A tyrosine on a helix of Cmr5, a protein associated with the CRISPR type III-B/RAMP module, offers a binder both an aromatic ring to lean against and a hydroxyl to hydrogen-bond with. Here the binder is a nanobody, and its site spans the surrounding helices and loops.

Target sequence: MEPYNLIKESIELYDRIYRSIISKLQDEKKVSNLESSLRARSREMPSLIQEIGLIGALSYCFSKGSEYEEIIKIIEGESNKDKIKEYAKKTDAGYSIYLYILLNAINHTKLLQVEINKPYEAIKQLSINLNKTRIIERMIFPYLLQIKRLCEASLRSGEEV

Starting nanobody: QVQLQESGGGLVQAGGSLRLSCTTSGLGNDIIYYSWFRQAPGEEREFVGAIYGLSGSTDYADSVKGRFTISRDNAKNTFYLQMNSLKTEDTAVYYCAARGRRTGGGLQPKTYWGQGTQVTVSS

In silico complex, binder last:
């Protein structure tokens, strides 16, 4: 099976997330909670997937994050400035953004197609397709490492301010 | 060290055009994006548009799409905001900004701001 260029897809996805949310925040004196949270998730999640598997990691992000549907609206262009500022204050925003990253990474493998706006259904699909889930888990690791590198290069942590 | 300076603001009649310039120093090649923001009296600073890193992709606020264009001249360390079909609602102080990328050279992933230039659109 000809592999799709997952690294290219990861860069394009990150660019969309950055343009839709991060670039529109203007307070240079404070690192937004969203920026810090996403950076932290990007560093921890590849290791977590190795520890508890892809289904475990998806379930973790789903349980920890809030307002996932608002995140989709923001990233896909249906939000205004006031919503972005409001969401930027939430310390759990990184879990919802990372859930979005994971669901897109799954779809980019072309081995399964999940609905981005239905994360619970995506978890159920993976649980009944365990052979494909294992393959997907390994295929997306470079994708997630590229996301980590982009986050490290472009986002601040709270300690850096 | 890092400096951004806007120029080209002024008074223009509605329907007219104006080009703002932002001259940069200290930024090198370690920039995620270049952008413009504006602030009208009594309002919060709002995003106008940006031009991104390697892709060269652009993004604009809905209120200015189709009328404003961001471009860059690397040889002059300058980026521009071309504003066409100006409306009285475009009256604001316009700020240029650049977002740094973390590198070994000391540039930080934060937004660096210019001083602002006034644009006034009269009817």
């Amino acid at each position: 099976m000809e592999p799709y260029n997952l690294i290219k897809e990861s860069i394009e996805l990150y660019d969309r997330i950055y343009r839709s949310i991060i670039s529109k925040l203007q307070d240079e004196k404070k690192v937004s909670n969203l920026e810090s949270s996403l950076r932290a998730r990007s560093r921890e999640m590849p290791s977590l997937i190795q520890e508890i598997g892809l289904i475990g990691a998806l379930s973790y992000c789903f349980s920890k994050g809030s307002e996932y549907e608002e995140i989709i609206k923001i990233i896909e262009g249906e939000s205004n400035k006031d919503k972005i500022k409001e969401y930027a204050k939430k310390t759990d925003a990184g879990y919802s953004i990372y859930l979005y990253i994971l669901l897109n990474a799954i779809n980019h493998t072309k081995l399964l197609q999940v609905e981005i706006n239905k994360p619970y259904e995506a978890i159920k699909q993976l649980s009944i397709n365990l052979n494909k889930t294992r393959i997907i888990e390994r295929m997306i690791f470079p994708y997630l490492l590229q996301i980590k590198r982009l986050c490290e290069a472009s986002l601040r942590s709270g300690e850096e301010v | 060290q890092v400096q951004l300076q806007e120029s080209g603001g002024g008074l223009v009649q509605a329907g007219g055009s104006l080009r703002l310039s932002c001259t940069t120093s200290g930024l090198g090649n370690d920039i995620i994006y270049y952008s413009w923001f504006r602030q009208a009296p009594g309002e919060e600073r709002e995003f106008v548009g940006a031009i991104y890193g390697l892709s060269g992709s652009t993004d604009y606020a809905d209120s200015v799409k189709g009328r404003f264009t961001i471009s860059r001249d690397n040889a002059k360390n300058t980026f521009y905001l071309q504003m066409n079909s100006l409306k009285t609602e475009d009256t604001a102080v316009y700020y240029c900004a650049a977002r740094g990328r973390r590198t070994g050279g000391g540039l930080q992933p934060k937004t660096y701001w210019g001083q602002g230039t006034q644009v006034t659109v009269s009817s």

That tyrosine is the target's Y18. Numbering runs sequentially along each chain, without an antibody scheme. Every structure and binding verdict here is computed, not measured. Each mutant is made from, and compared with, the best design so far, called the baseline.

## Mutant 1

For Y33→G/Y52→M/Q108→N, the predicted result is a large gain in binding over the starting design. The binder's tyrosines give up their contacts, including Y52's hydrogen bond to target S23, and M52 lies against target D15, Y18 and R19. Position 108, previously without a steady partner, meets target R156 and hydrogen-bonds to the S157 backbone.

The pose shifts, bringing framework F47 onto target S23. Removing bulky rings may let the nanobody settle differently, but no single change can take the credit. This becomes the baseline.

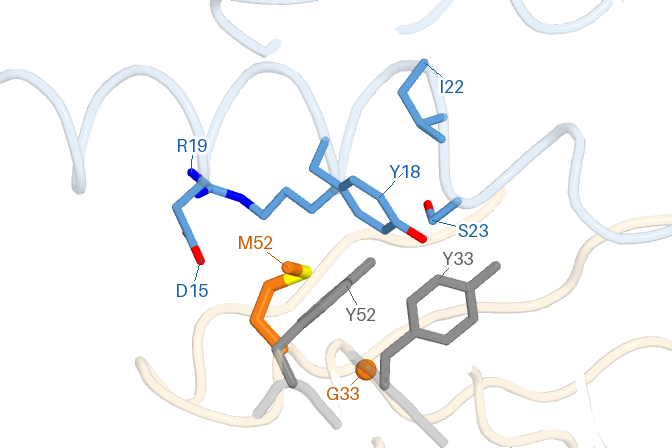
Y52→M and Y33→G near target D15, Y18, R19 and S23, with old side chains gray, new ones orange and target residues blue. Only one of the repeated predictions is pictured each time, with dashes for its possible hydrogen bonds; the description keeps to bonds found in a majority of the models.

## Mutant 2

The model reports improved binding for R101→F/L107→P. In CDR3, R101 only grazes target A153, whereas F101 rests on both A153 and S154, a patch of small side chains that plausibly suits a flat ring. P107 loses a faint touch on target V161, and binder R99 gains a hydrogen bond to target Q26. Both changes carry forward.

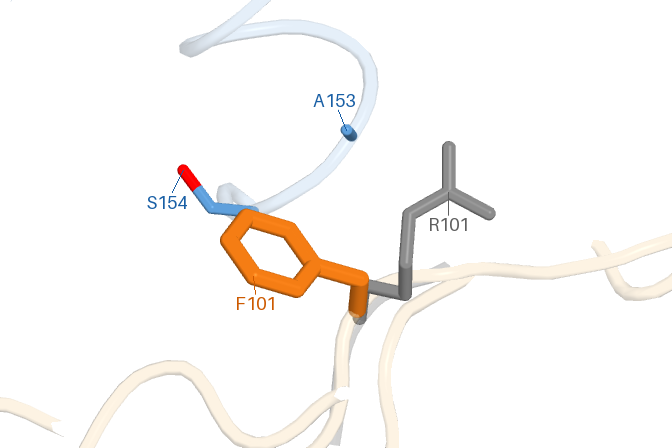
R101→F beside target A153 and S154.

## Mutant 3

With R99→P/F101→L/R102→K in place, the binder is predicted to fall far below the baseline. No reliable pose emerges, so only the old contacts offer clues. Binder R99 forms a salt bridge with target E35 and hydrogen-bonds to Y18, Q26 and the S154 backbone. Proline can supply none of this, though the other changes may also contribute.

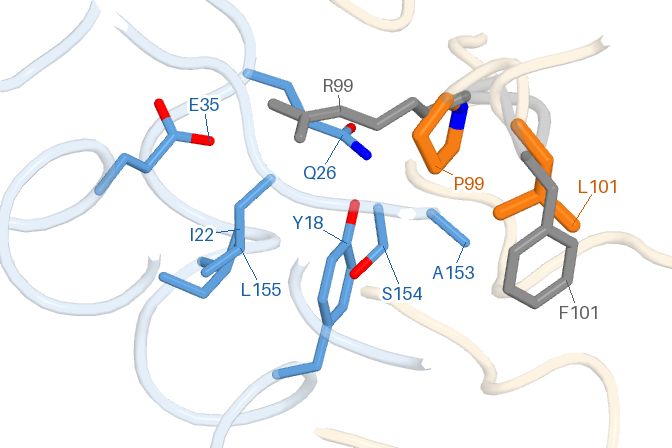
R99→P and F101→L near target Y18, Q26, E35, A153 and S154.

## Mutant 4

T58→Y/D59→G makes the nanobody bind far worse in the model, leaving its placement uncertain. In the baseline, T58 brushes target R19, while D59 contacts R19 and pairs with target K24. Lost charge, a looser backbone at glycine or tyrosine's bulk could each be responsible.

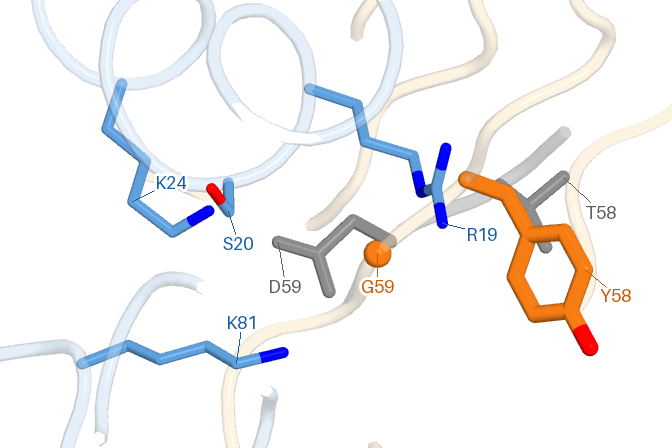
D59→G and T58→Y laid onto the baseline pose, near target R19 and K24.

## Mutant 5

With T111→I, predicted engagement with the target strengthens. Threonine hydrogen-bonds to target Q26; isoleucine gives up that bond but reaches across Q26, E28 and R156, probably fitting the nonpolar stems of these polar residues. Binder R99 and W113 also gain hydrogen bonds to the target backbone, at L25 and Q26 respectively. The change joins the baseline.

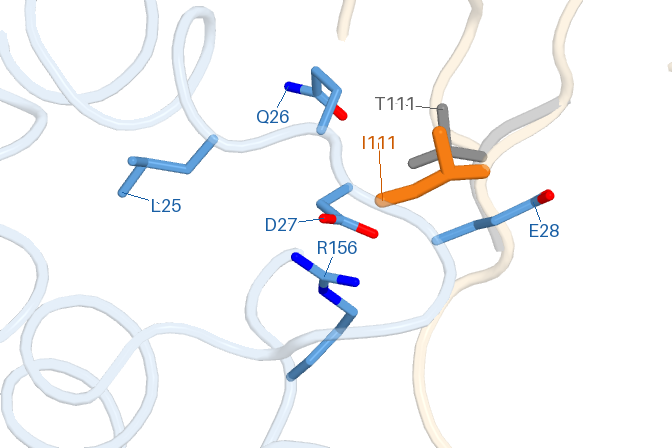
T111→I among target Q26, E28 and R156.

## Mutant 6

For F101→N, the computed result is a loss of binding relative to the baseline. Asparagine keeps contact with target A153 but loses S154, suggesting that a small polar group covers this patch less well than the ring.

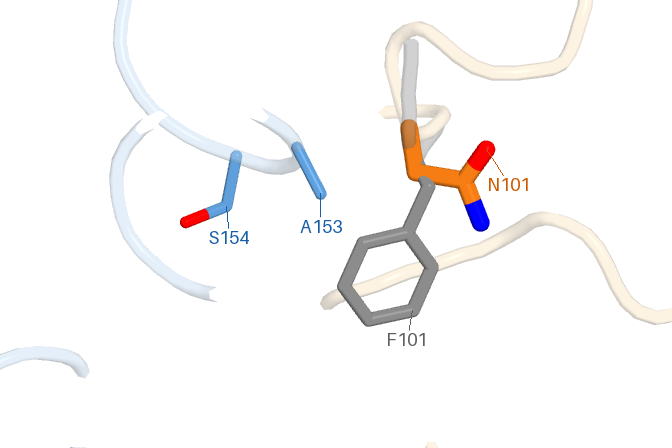
F101→N beside target A153 and S154.

## Mutant 7

The prediction for M52→I/S57→G/R99→Y is severely impaired binding, without a trustworthy pose. Tyrosine cannot reproduce R99's salt bridge to target E35. The CDR2 changes also alter side chains that rest on target R19, so the cause stays open.

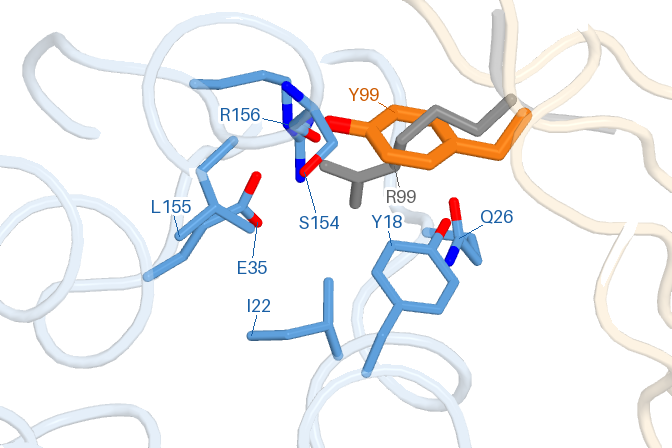
R99→Y laid onto the baseline pose, near target Y18, Q26 and E35.

## Mutant 8

Carrying S55→T/R99→D, the binder is expected to underperform the baseline by a wide margin. The model cannot place it reliably. Threonine could in principle keep S55's hydrogen bond to target D15, but aspartate puts a short acid where arginine pairs with target E35, making it the likelier culprit.

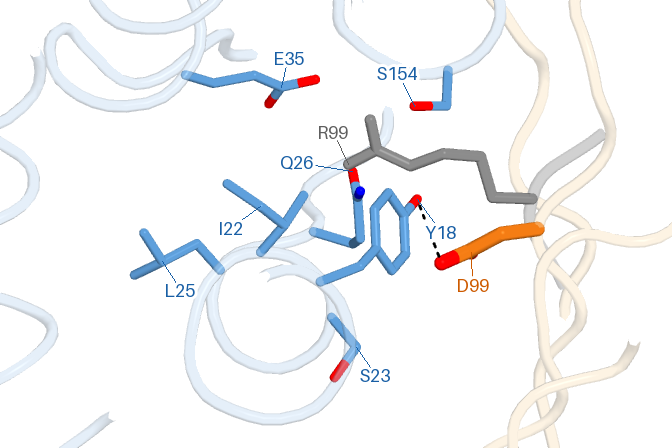
R99→D near target Y18, L25, Q26 and E35.

## Mutant 9

S57→Y/T58→I/N108→Y makes modelled binding far worse, and no dependable complex results. In the baseline, S57 and T58 sit by target R19, while N108 meets target R156 and the S157 backbone. All three replacements are larger, so crowding is one possible explanation.

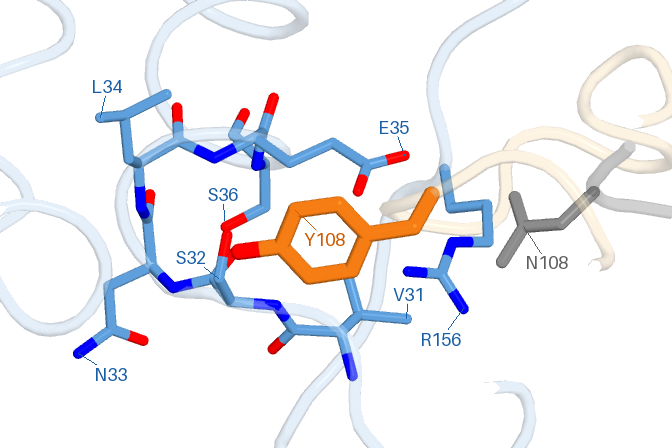
N108→Y laid onto the baseline pose, near target S32, E35 and R156.

## Mutant 10

The I111→V mutant's engagement is predicted to remain about steady. The shorter valine keeps target Q26 but lets go of E28 and R156, so those outer contacts seem dispensable. The baseline keeps isoleucine.

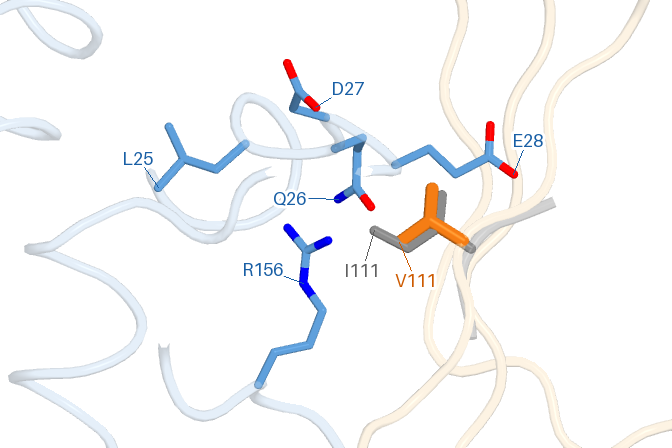
I111→V among target Q26, E28 and R156.

## Mutant 11

For S57→E, computed binding is roughly on a par with the baseline. Like serine, glutamate lies against target R19, but no salt bridge appears: neighboring opposite charges need not pair. The change is not kept.

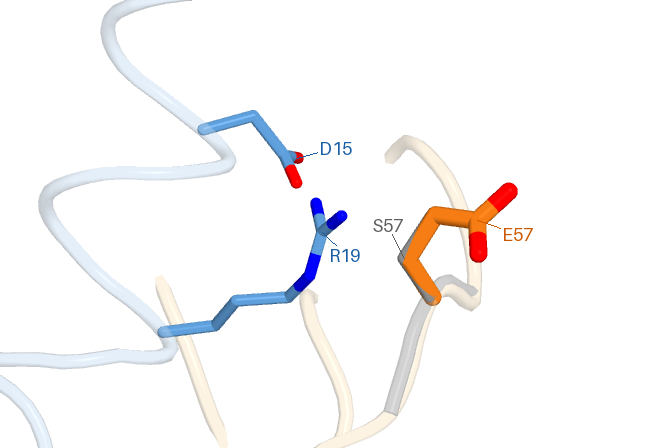
S57→E near target D15 and R19.

## Mutant 12

The model returns greatly impaired binding for R99→E, with no credible pose. This time position 99 changes alone. Arginine pairs with target E35 and hydrogen-bonds to Y18, Q26 and the backbones of L25 and S154. Glutamate cannot donate such bonds and probably repels E35, apparently outweighing any attraction to nearby target R156.

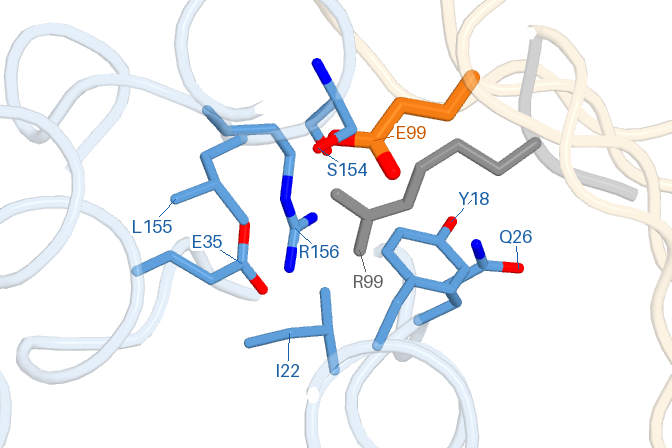
R99→E among target Y18, Q26, E35 and R156.

## Mutant 13

With N108→Q in place, the binder roughly matches the baseline in predicted binding. Both amides contact target R156 and hydrogen-bond to the S157 backbone. Because this restores the starting residue, the first mutant's gain probably owes more to positions 33 and 52. N108 stays.

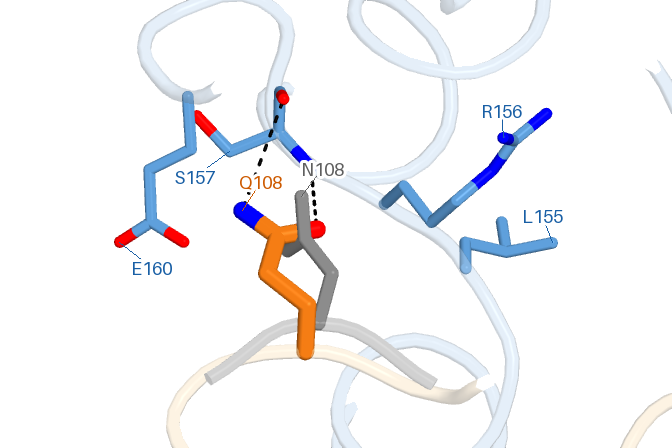
N108→Q beside target R156 and S157.

## Mutant 14

I32→Y makes the nanobody a worse binder in the prediction. This CDR1 residue keeps target Y18 and S154 and adds Y14, so the contacts do not explain the loss. Isoleucine remains.

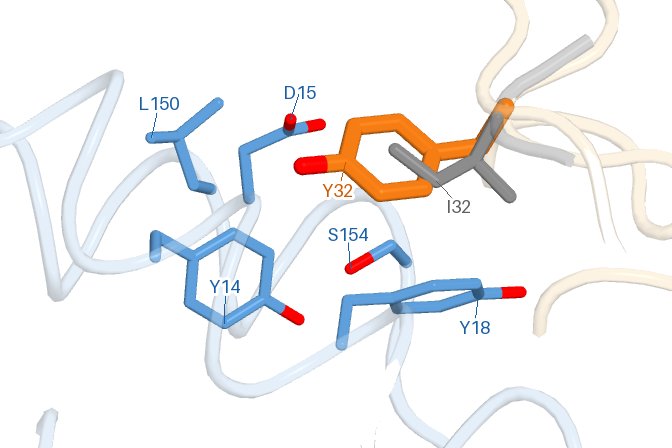
I32→Y near target Y14, Y18 and S154.

## Mutant 15

With I32→V/G33→F/M52→F, modelled engagement fades sharply, and the pose becomes unreliable. All three positions border target Y18 in the baseline, G33 only faintly. New rings at 33 and 52 may refill space cleared in the first mutant, although valine's effect cannot be separated.

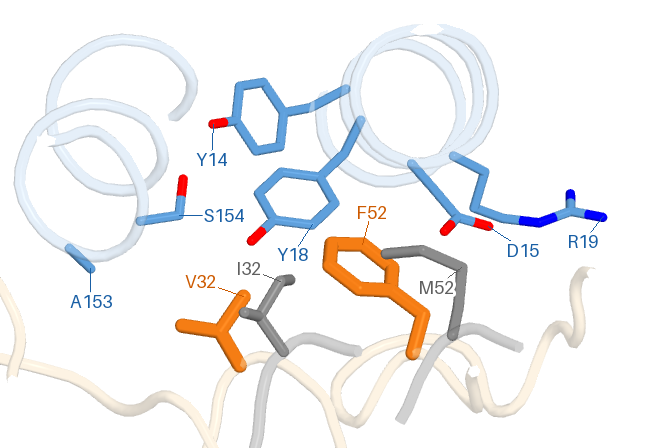
M52→F and I32→V near target D15, Y18, R19 and S154.

## Mutant 16

For F101→L/I111→P, the predicted result is near parity with the baseline. Leucine still covers target A153 and S154, and proline still meets target Q26, E28 and R156. Both positions seem to accept other nonpolar shapes, but neither change is carried forward.

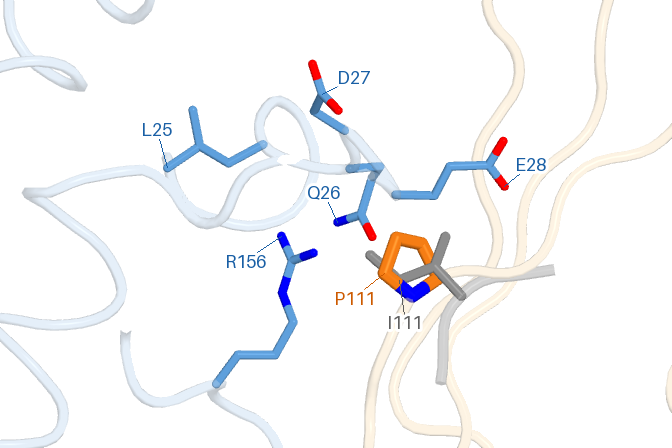
I111→P among target Q26, E28 and R156.

## Mutant 17

The model shows essentially unaltered binding for D59→N. The salt bridge to target K24 disappears, while asparagine stays against target R19 and hydrogen-bonds to its backbone. Lost charge alone therefore seems unlikely to explain the fourth mutant. D59 stays.

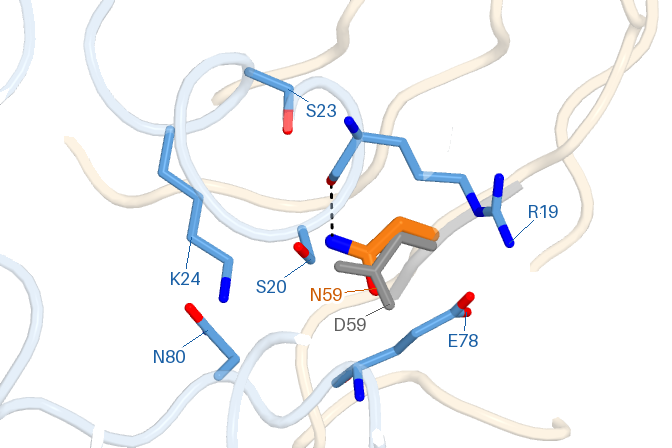
D59→N near target R19 and K24.

## Mutant 18

With S35→L, the binder is predicted to underperform the baseline. Serine skims target S23, whereas leucine presses on S23 and Q26. Meanwhile binder F37 loses target K24, and binder R99 trades its packing against target Y18 and its bond to the L25 backbone for contact with Q26 and R156. The added bulk may disturb better interactions nearby.

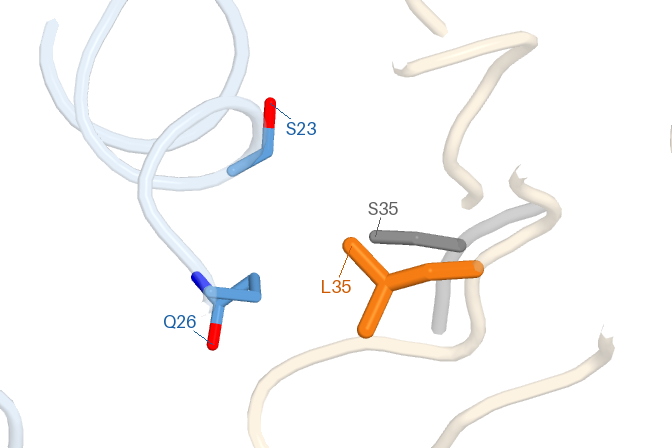
S35→L beside target S23 and Q26.

## What the target wants

The best design is Mutant 5, which carries Y33→G/Y52→M/R101→F/L107→P/Q108→N/T111→I. It has a confidently modelled interface and is predicted to bind far better than the start.

Final sequence: QVQLQESGGGLVQAGGSLRLSCTTSGLGNDIIGYSWFRQAPGEEREFVGAIMGLSGSTDYADSVKGRFTISRDNAKNTFYLQMNSLKTEDTAVYYCAARGFRTGGGPNPKIYWGQGTQVTVSS

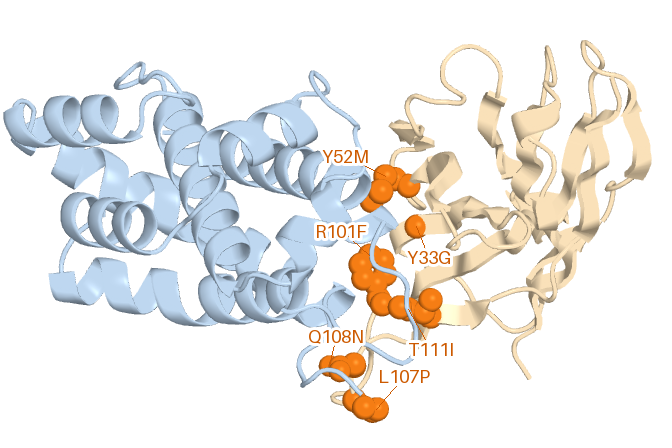
The final complex, with the target pale blue, the binder pale orange and side chains that differ from the start as orange spheres.

Most clearly, the predictions favor arginine at binder position 99, linking target Y18, Q26, E35 and nearby backbone. Around it, they favor a nonpolar residue such as phenylalanine or leucine at 101 over target A153 and S154, and isoleucine, valine or proline at 111 against target Q26. Either amide serves at 108, by the target's S157 backbone.

Facing the target's Y18 helix, the preferred binder combination is isoleucine at 32, glycine at 33, a small serine at 35 and flexible methionine at 52, with negative charge optional at 57 and 59. The predictions argue against replacing R99, especially with an acid, against a small polar residue at 101, and against extra bulk at 32 or 35 or paired rings at 33 and 52. Touching more of this target does not by itself improve predicted binding.